# Side-chain replacements in a sulfurase minibinder

The target is a sulfurase from Betaproteobacteria.

Target sequence: MHIERLYIGLPDHCQVEHQRVELSAGAGIVGDRYFGRADEPGQNITLIEAEVLEAFALAHHRAIDFSISRRNVITRGLRLNELVGREFQLGGLRLRGVELCEPCAGLGQSLASAELPAPAIVRYFLRRGGLRADVLSSGTLSVGDGFLPSPAPAAA

Starting binder: GEREALDRLVDELMRDPRLSKDEIIRKFRQFMVDEFGEVDEDIIDLIREFVELNPDVSNRRLIRFIKDLIELLIAKNR

Modelled complex:
Amino acid sequence: MHIERLYIGLPDHCQVEHQRVELSAGAGIVGDRYFGRADEPGQNITLIEAEVLEAFALAHHRAIDFSISRRNVITRGLRLNELVGREFQLGGLRLRGVELCEPCAGLGQSLASAELPAPAIVRYFLRRGGLRADVLSSGTLSVGDGFLPSPAPAAA
Amino acid sequence: GEREALDRLVDELMRDPRLSKDEIIRKFRQFMVDEFGEVDEDIIDLIREFVELNPDVSNRRLIRFIKDLIELLIAKNR
């Protein structure tokens, strides 16, 4: 259970891959288009399962491209839907799952083809669109960092 | 144009916290009639599936989801 990929989103929706990113508590990922937004819970960071993106690519005979999700963190071996309302750790940093991400209609449009219209793509990602979370501690997050389903005890 | 009309509807719906999800969907259904001359029933079905799968979804999140789907229709028709 680990981080497969990390992305920073630019204002034009471009996703830039990084080997490590800086998290700032309450603000999200330094350099991300949503950095510093705290109008509502769940604006700091987004995650999606690599397995969801791989299954989509395999089912539709496409190359795997994790950047299409427009999410920050691509996870391996996690069940992100189970983290709604829960604290967890990535790379020793504390996060809190807030809610499931809505499927992005822009994702549907960019992936659409004659054989696979945008609404069908959006339908696939219902409840598979990932997790919106808040960042509770500051530090560096790196590709390959591990996951803990609950925070470590303070005495540890 | 259509995008300006969509933005006005979204703003109107976001300001009324007492709307039911069915009322929100009906408003967007009427928007499709007014702007496109017809209702895209596949989009309506997708919206209803979203609500069924997310029964606790806020009106704010629902309205944003529908707005994004309508923007697909605007782009397709342009």

All structures and binding outcomes here are computed, not measured.

## R60K and F65Y

This mutant is predicted to bind worse than the starting design, which remains the parent. Binder R60 forms a salt bridge with target E40, which the shorter lysine hardly reaches. Binder F65 rests against target P103, V122 and L126, while tyrosine trades V122 for E102. Its hydroxyl may suit this nonpolar patch poorly, but either replacement could be responsible.

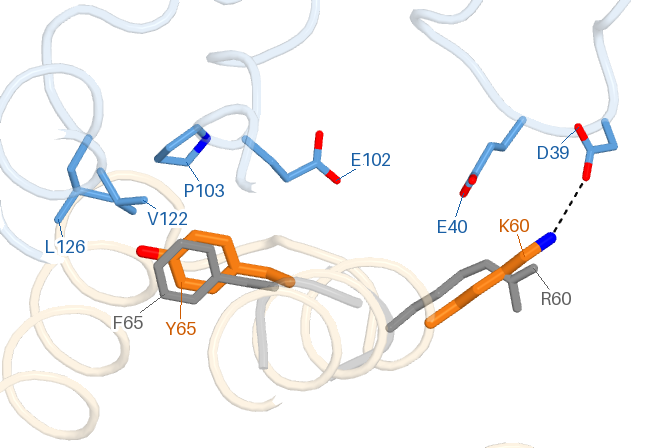
R60K and F65Y near target E40, E102, P103, V122 and L126, with old side chains gray, new ones orange and target residues blue. The close-ups each come from a single predicted structure, whose polar contacts are dashed; the description keeps to bonds found in a majority of the models.

## N54V and R64K

These replacements are predicted to be harmless but no help, so the parent stays. In a binder loop, N54 only grazes target L100 and R127, whereas valine contacts target E99. Binder K64 avoids arginine's close approach to the like-charged target R132, but finds no lasting partner.

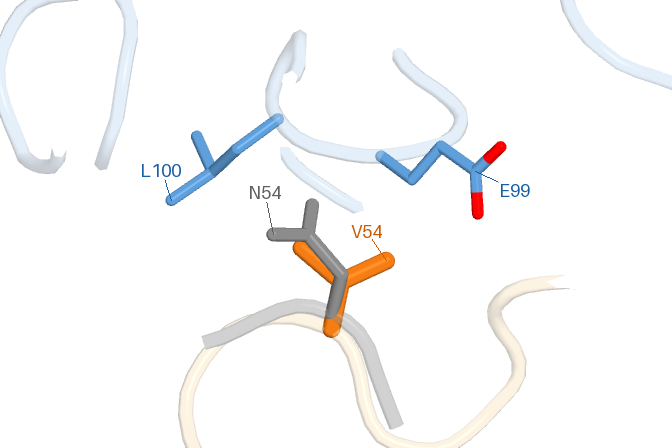
N54V near target E99 and L100, with the old binder overlaid on the new pose.

## I44M and N54E

The pair is predicted to strengthen binding, and this mutant becomes the parent. Binder E54 lies against target R127 and forms a salt bridge that neutral asparagine cannot. Position 44 has no consistent contact before or after, so the new charge is the likelier cause, though it is not tested alone.

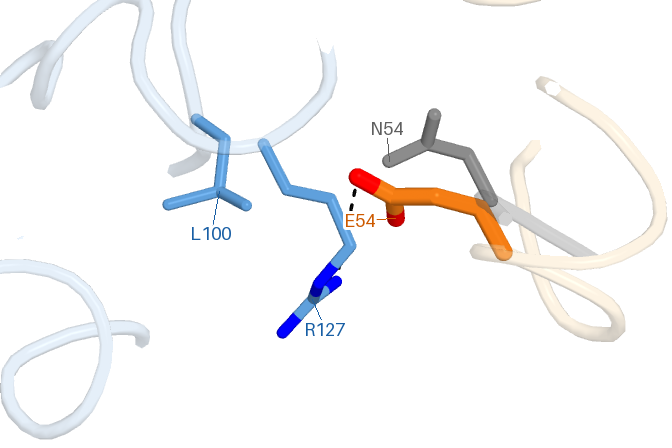
N54E beside target L100 and R127.

## I70G and E71K

This mutant is a better predicted binder and takes over as parent. Neither new residue holds onto the target, and the old E71 merely brushes target A105. Elsewhere, binder R64 gains a salt bridge to target E102, while binder E54 loses its bridge to R127. The contacts do not clearly explain the gain.

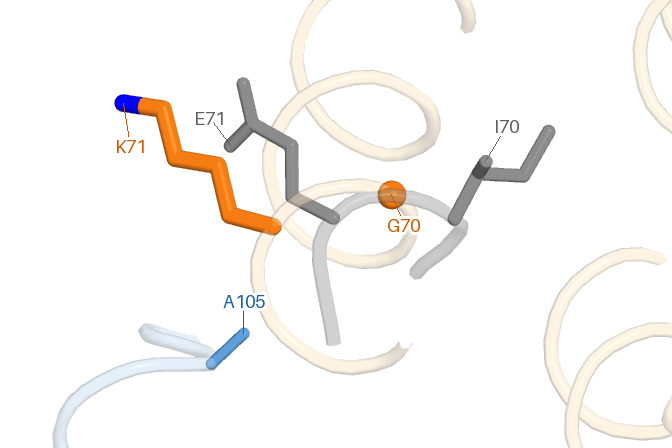
I70G and E71K with target A105.

## D42E and D68Q

Together these are predicted to be helpful, and both pass into the parent. Binder residue 42 touches target P119 either way. D68 makes only glancing contact, but the longer, neutral glutamine settles against target C104 and hydrogen-bonds to the A105 backbone, a plausible source of the gain. Binder K71 now meets A105 too, and the bridge from binder E54 to target R127 returns.

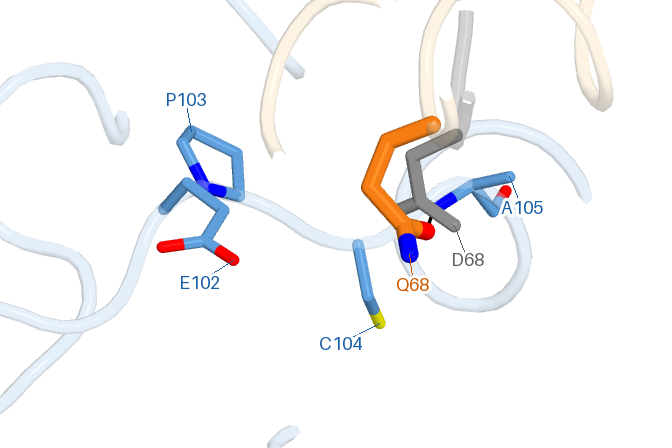
D68Q alongside target E102, P103, C104 and A105.

## R60E and F65I

This mutant is predicted to bind far worse and is dropped. Reversing the charge at binder position 60 turns a salt bridge with target E40 into a likely repulsion. The parent's F65 spans target E102, P103, V122 and L126, but the smaller isoleucine keeps only E102. Both losses probably matter.

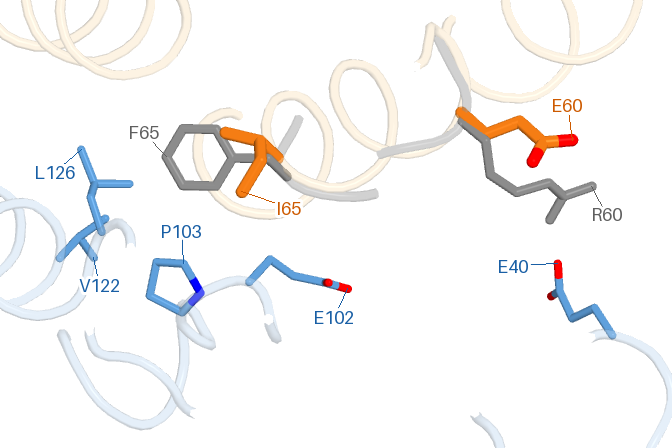
R60E and F65I with target E40, E102, P103, V122 and L126.

## L46P and L72M

Predicted binding is about the same, and the parent is retained. Proline at binder position 46 keeps target P119 and R123 but loses V122. Methionine at 72 keeps target A105 and A118 and exchanges Q109 for P119. Proline usually strains a helix, so the tolerance is surprising, though both replacements preserve nonpolar contact.

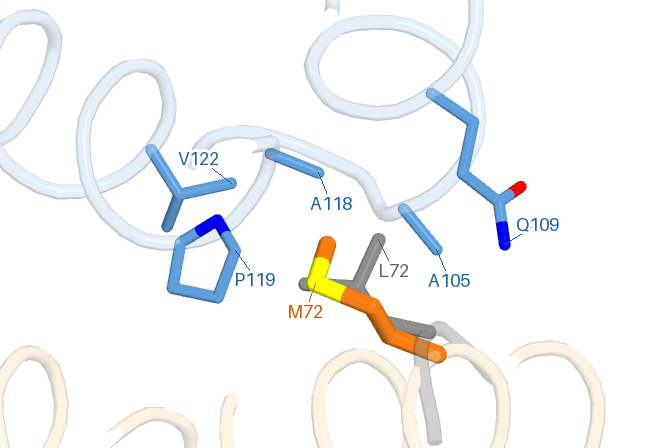
L72M among target A105, Q109, A118 and P119.

## F50Y and E54V

These replacements are predicted to weaken binding and are not kept. Binder Y50 retains phenylalanine's contact with target L126 and adds E102 and P103. Binder V54 touches target L100 but gives up the salt bridge to R127. Losing that charge pair may outweigh the extra packing, although the tyrosine could carry its own cost.

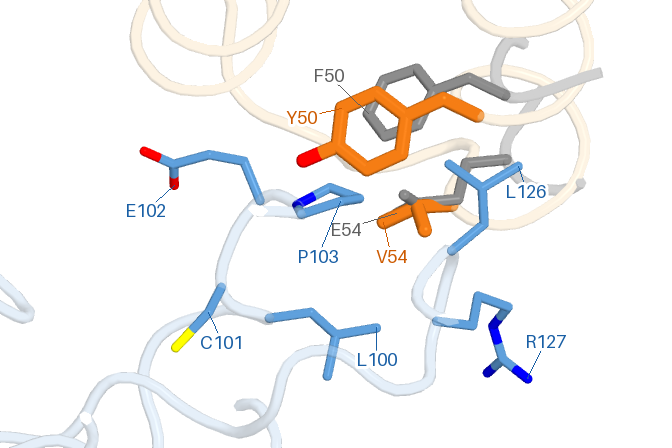
F50Y and E54V near target L100, E102, P103, L126 and R127.

## E35R and E54Y

The result is a poorer predicted binder, so the parent stands. Binder position 35 stays out of the interface. Y54 leans on target L100 and hydrogen-bonds to the backbone of target L126, which apparently does not make up for glutamate's pairing with target R127.

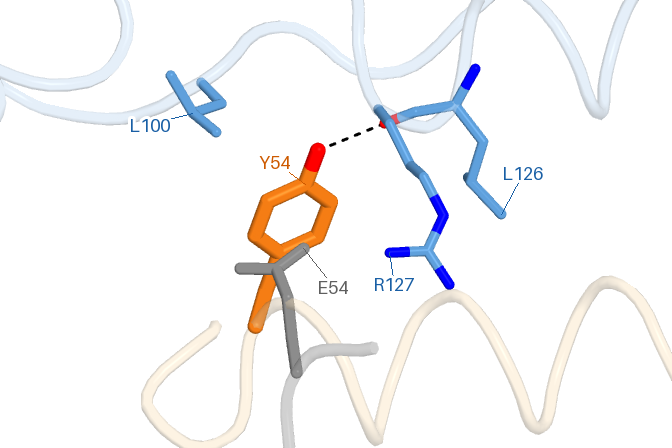
E54Y with target L100, L126 and R127.

## L46F and F65Y

This combination is predicted to be very harmful and is discarded. In the parent, L46 and F65 both touch target V122 and together cover the surface around it. The mutant cannot be placed reliably on the target, so its contacts are unknown. Enlarging both side chains may overcrowd that patch.

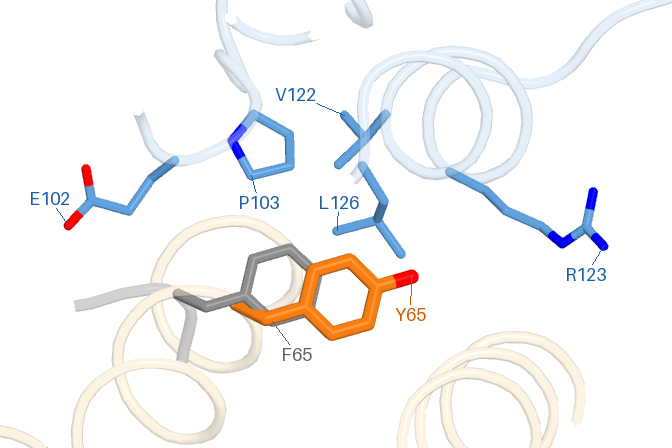
F65Y near target E102, P103, V122 and L126.

## E49F and R61E

The mutant is predicted to bind much worse and is set aside. Binder F49 lies against target R123 and L126 but cannot keep glutamate's salt bridge to R123. The parent's R61 bridges to target E102 and hydrogen-bonds to the L100 backbone, and E61 does neither. An acid facing this acidic stretch is probably a poor match, though the two effects are not separated.

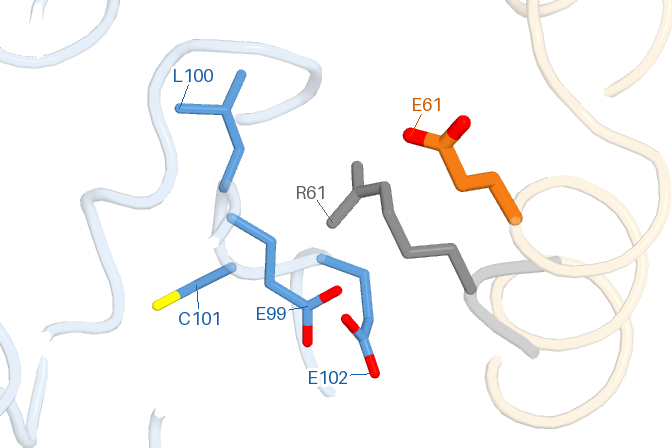
R61E opposite target E99, L100, C101 and E102.

## E49D and L72Q

The pair is predicted to weaken binding, leaving the parent in place. Binder D49 still bridges to target R123, though the shorter side chain no longer rests against it. L72 fits against target A105, Q109 and A118, which glutamine only skims. Since methionine is tolerated there, polarity at 72 is a reasonable suspect.

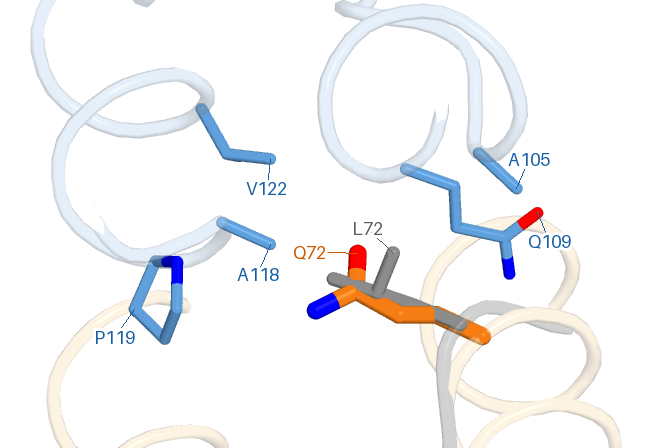
L72Q among target A105, Q109, A118 and P119.

## L53W and Q68M

This mutant is a poorer predicted binder and is not carried forward. Binder W53 keeps target R127 but exchanges L126 for L100, and neighboring binder E54 loses its salt bridge. M68 spreads over target P103, C104, A105 and V122 without glutamine's backbone hydrogen bond. Broader contact seems not to repay these specific losses.

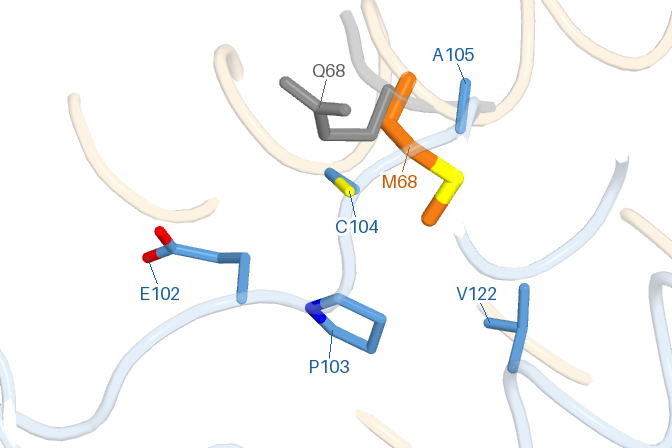
Q68M beside target P103, C104, A105 and V122.

## L46E and F50I

These replacements are predicted to weaken binding greatly and are rejected. The modelled complex is too uncertain to read contacts from. Judging from the parent, glutamate puts a charge where leucine covers target P119 and V122, and isoleucine removes the ring that reaches target L126.

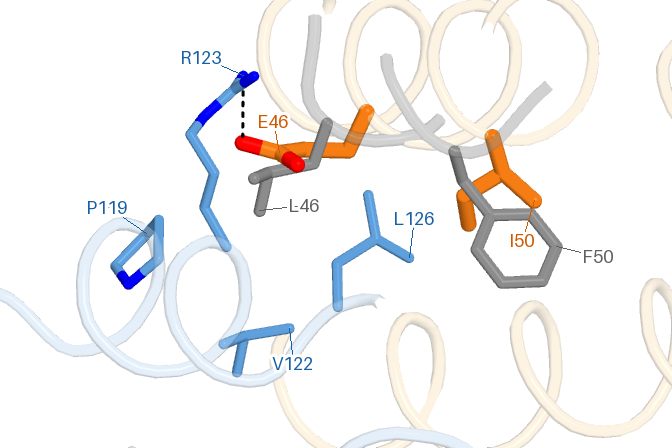
L46E and F50I with target P119, V122, R123 and L126.

## D22E and V33I

These conservative replacements are predicted to be harmless, with no gain to displace the parent. Both sit in the binder's second helix, and neither position engages the target before or after.

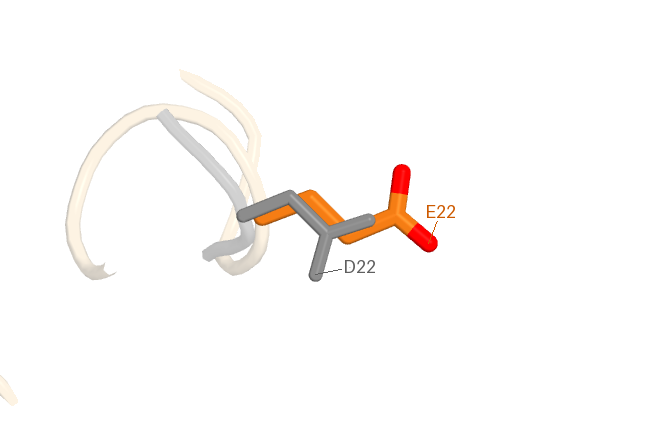
D22E, with no target residue near enough to draw.

## L53E and E54W

This mutant is predicted to bind far worse, and the parent stays. Binder E53 still touches target R127 but loses leucine's contact with L126. W54 lies against target L100 and R127 without a salt bridge. Moving the acid one position earlier thus fails to recreate the charge pair and also sacrifices nonpolar contact.

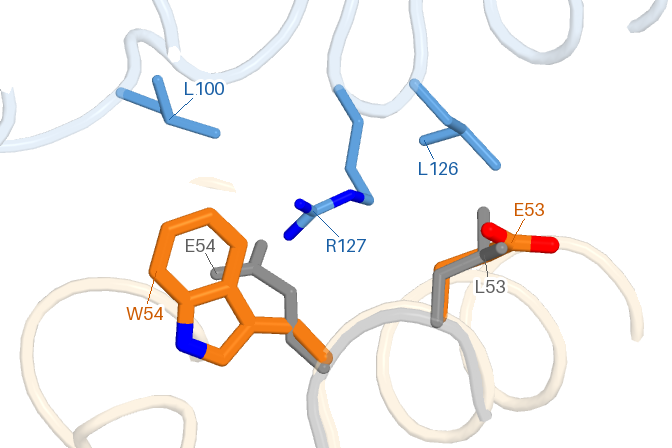
L53E and E54W near target L100, L126 and R127.

## E49S and K71Y

Predicted binding hardly changes, so neither replacement is adopted. Binder S49 hydrogen-bonds to target R123 in place of the salt bridge, while binder D45 picks up a bridge to that arginine, which may compensate. Tyrosine at 71 touches target A105, as lysine does.

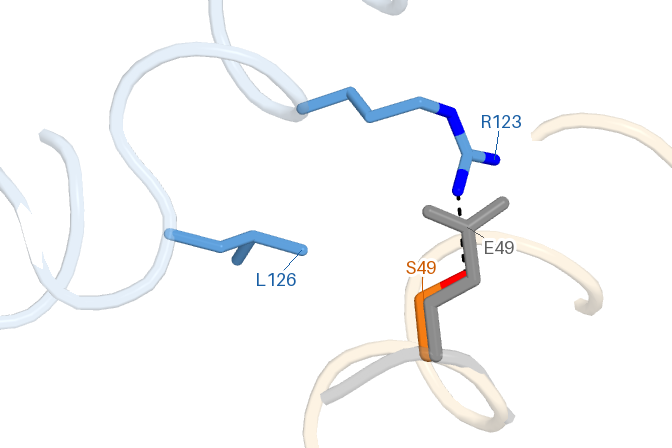
E49S beside target R123 and L126.

## F50I and Q68W

The pair is predicted to be strongly harmful and is dropped. Binder I50 scarcely reaches target L126, and binder L53 loses that residue too. W68 covers target P103, C104 and A105 but lacks glutamine's hydrogen bond. Uncovering L126 and losing that bond may both contribute.

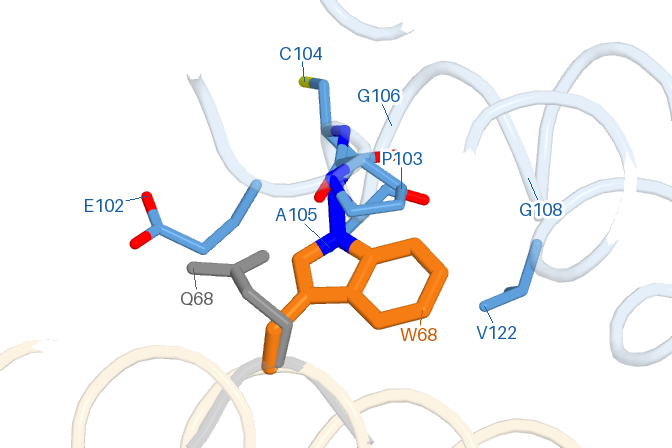
Q68W near target P103, C104, A105 and V122.

## The final design and what the predictions favor

The best design is the parent formed by adding D42E and D68Q to I44M, N54E, I70G and E71K. It is predicted to bind far better than the start, and its interface is modelled with confidence.

Final binder: GEREALDRLVDELMRDPRLSKDEIIRKFRQFMVDEFGEVDEEIMDLIREFVELEPDVSNRRLIRFIKQLGKLLIAKNR

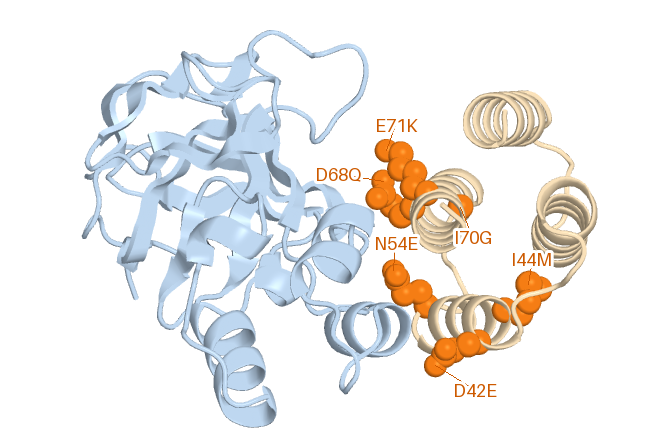
The final complex, with the target pale blue, the binder pale orange and side chains that differ from the start as orange spheres.

Because replacements come in pairs, preferences at single positions are inferences. The predictions favor a nonpolar core on the binder's third and fourth helices: L46, F50, L53 and F65 cover target P103, P119, V122 and L126, with phenylalanine preferred at 50 and 65. Binder position 72 suits leucine or methionine against target A105 and A118.

Around that core, they favor matched charges. Binder R60, R61 and R64 face target E40, E99 and E102, while binder E49 and E54 pair with target R123 and R127, although serine can serve at 49. Binder Q68 adds a hydrogen bond to the target A105 backbone.

In the binder, the predictions argue against acids at 46, 53, 60 or 61, isoleucine or tyrosine at 50 or 65, bulky aromatics at 46 or 53, and glutamine at 72. They also disfavor trading the polar interactions of E54 or Q68 for nonpolar contact.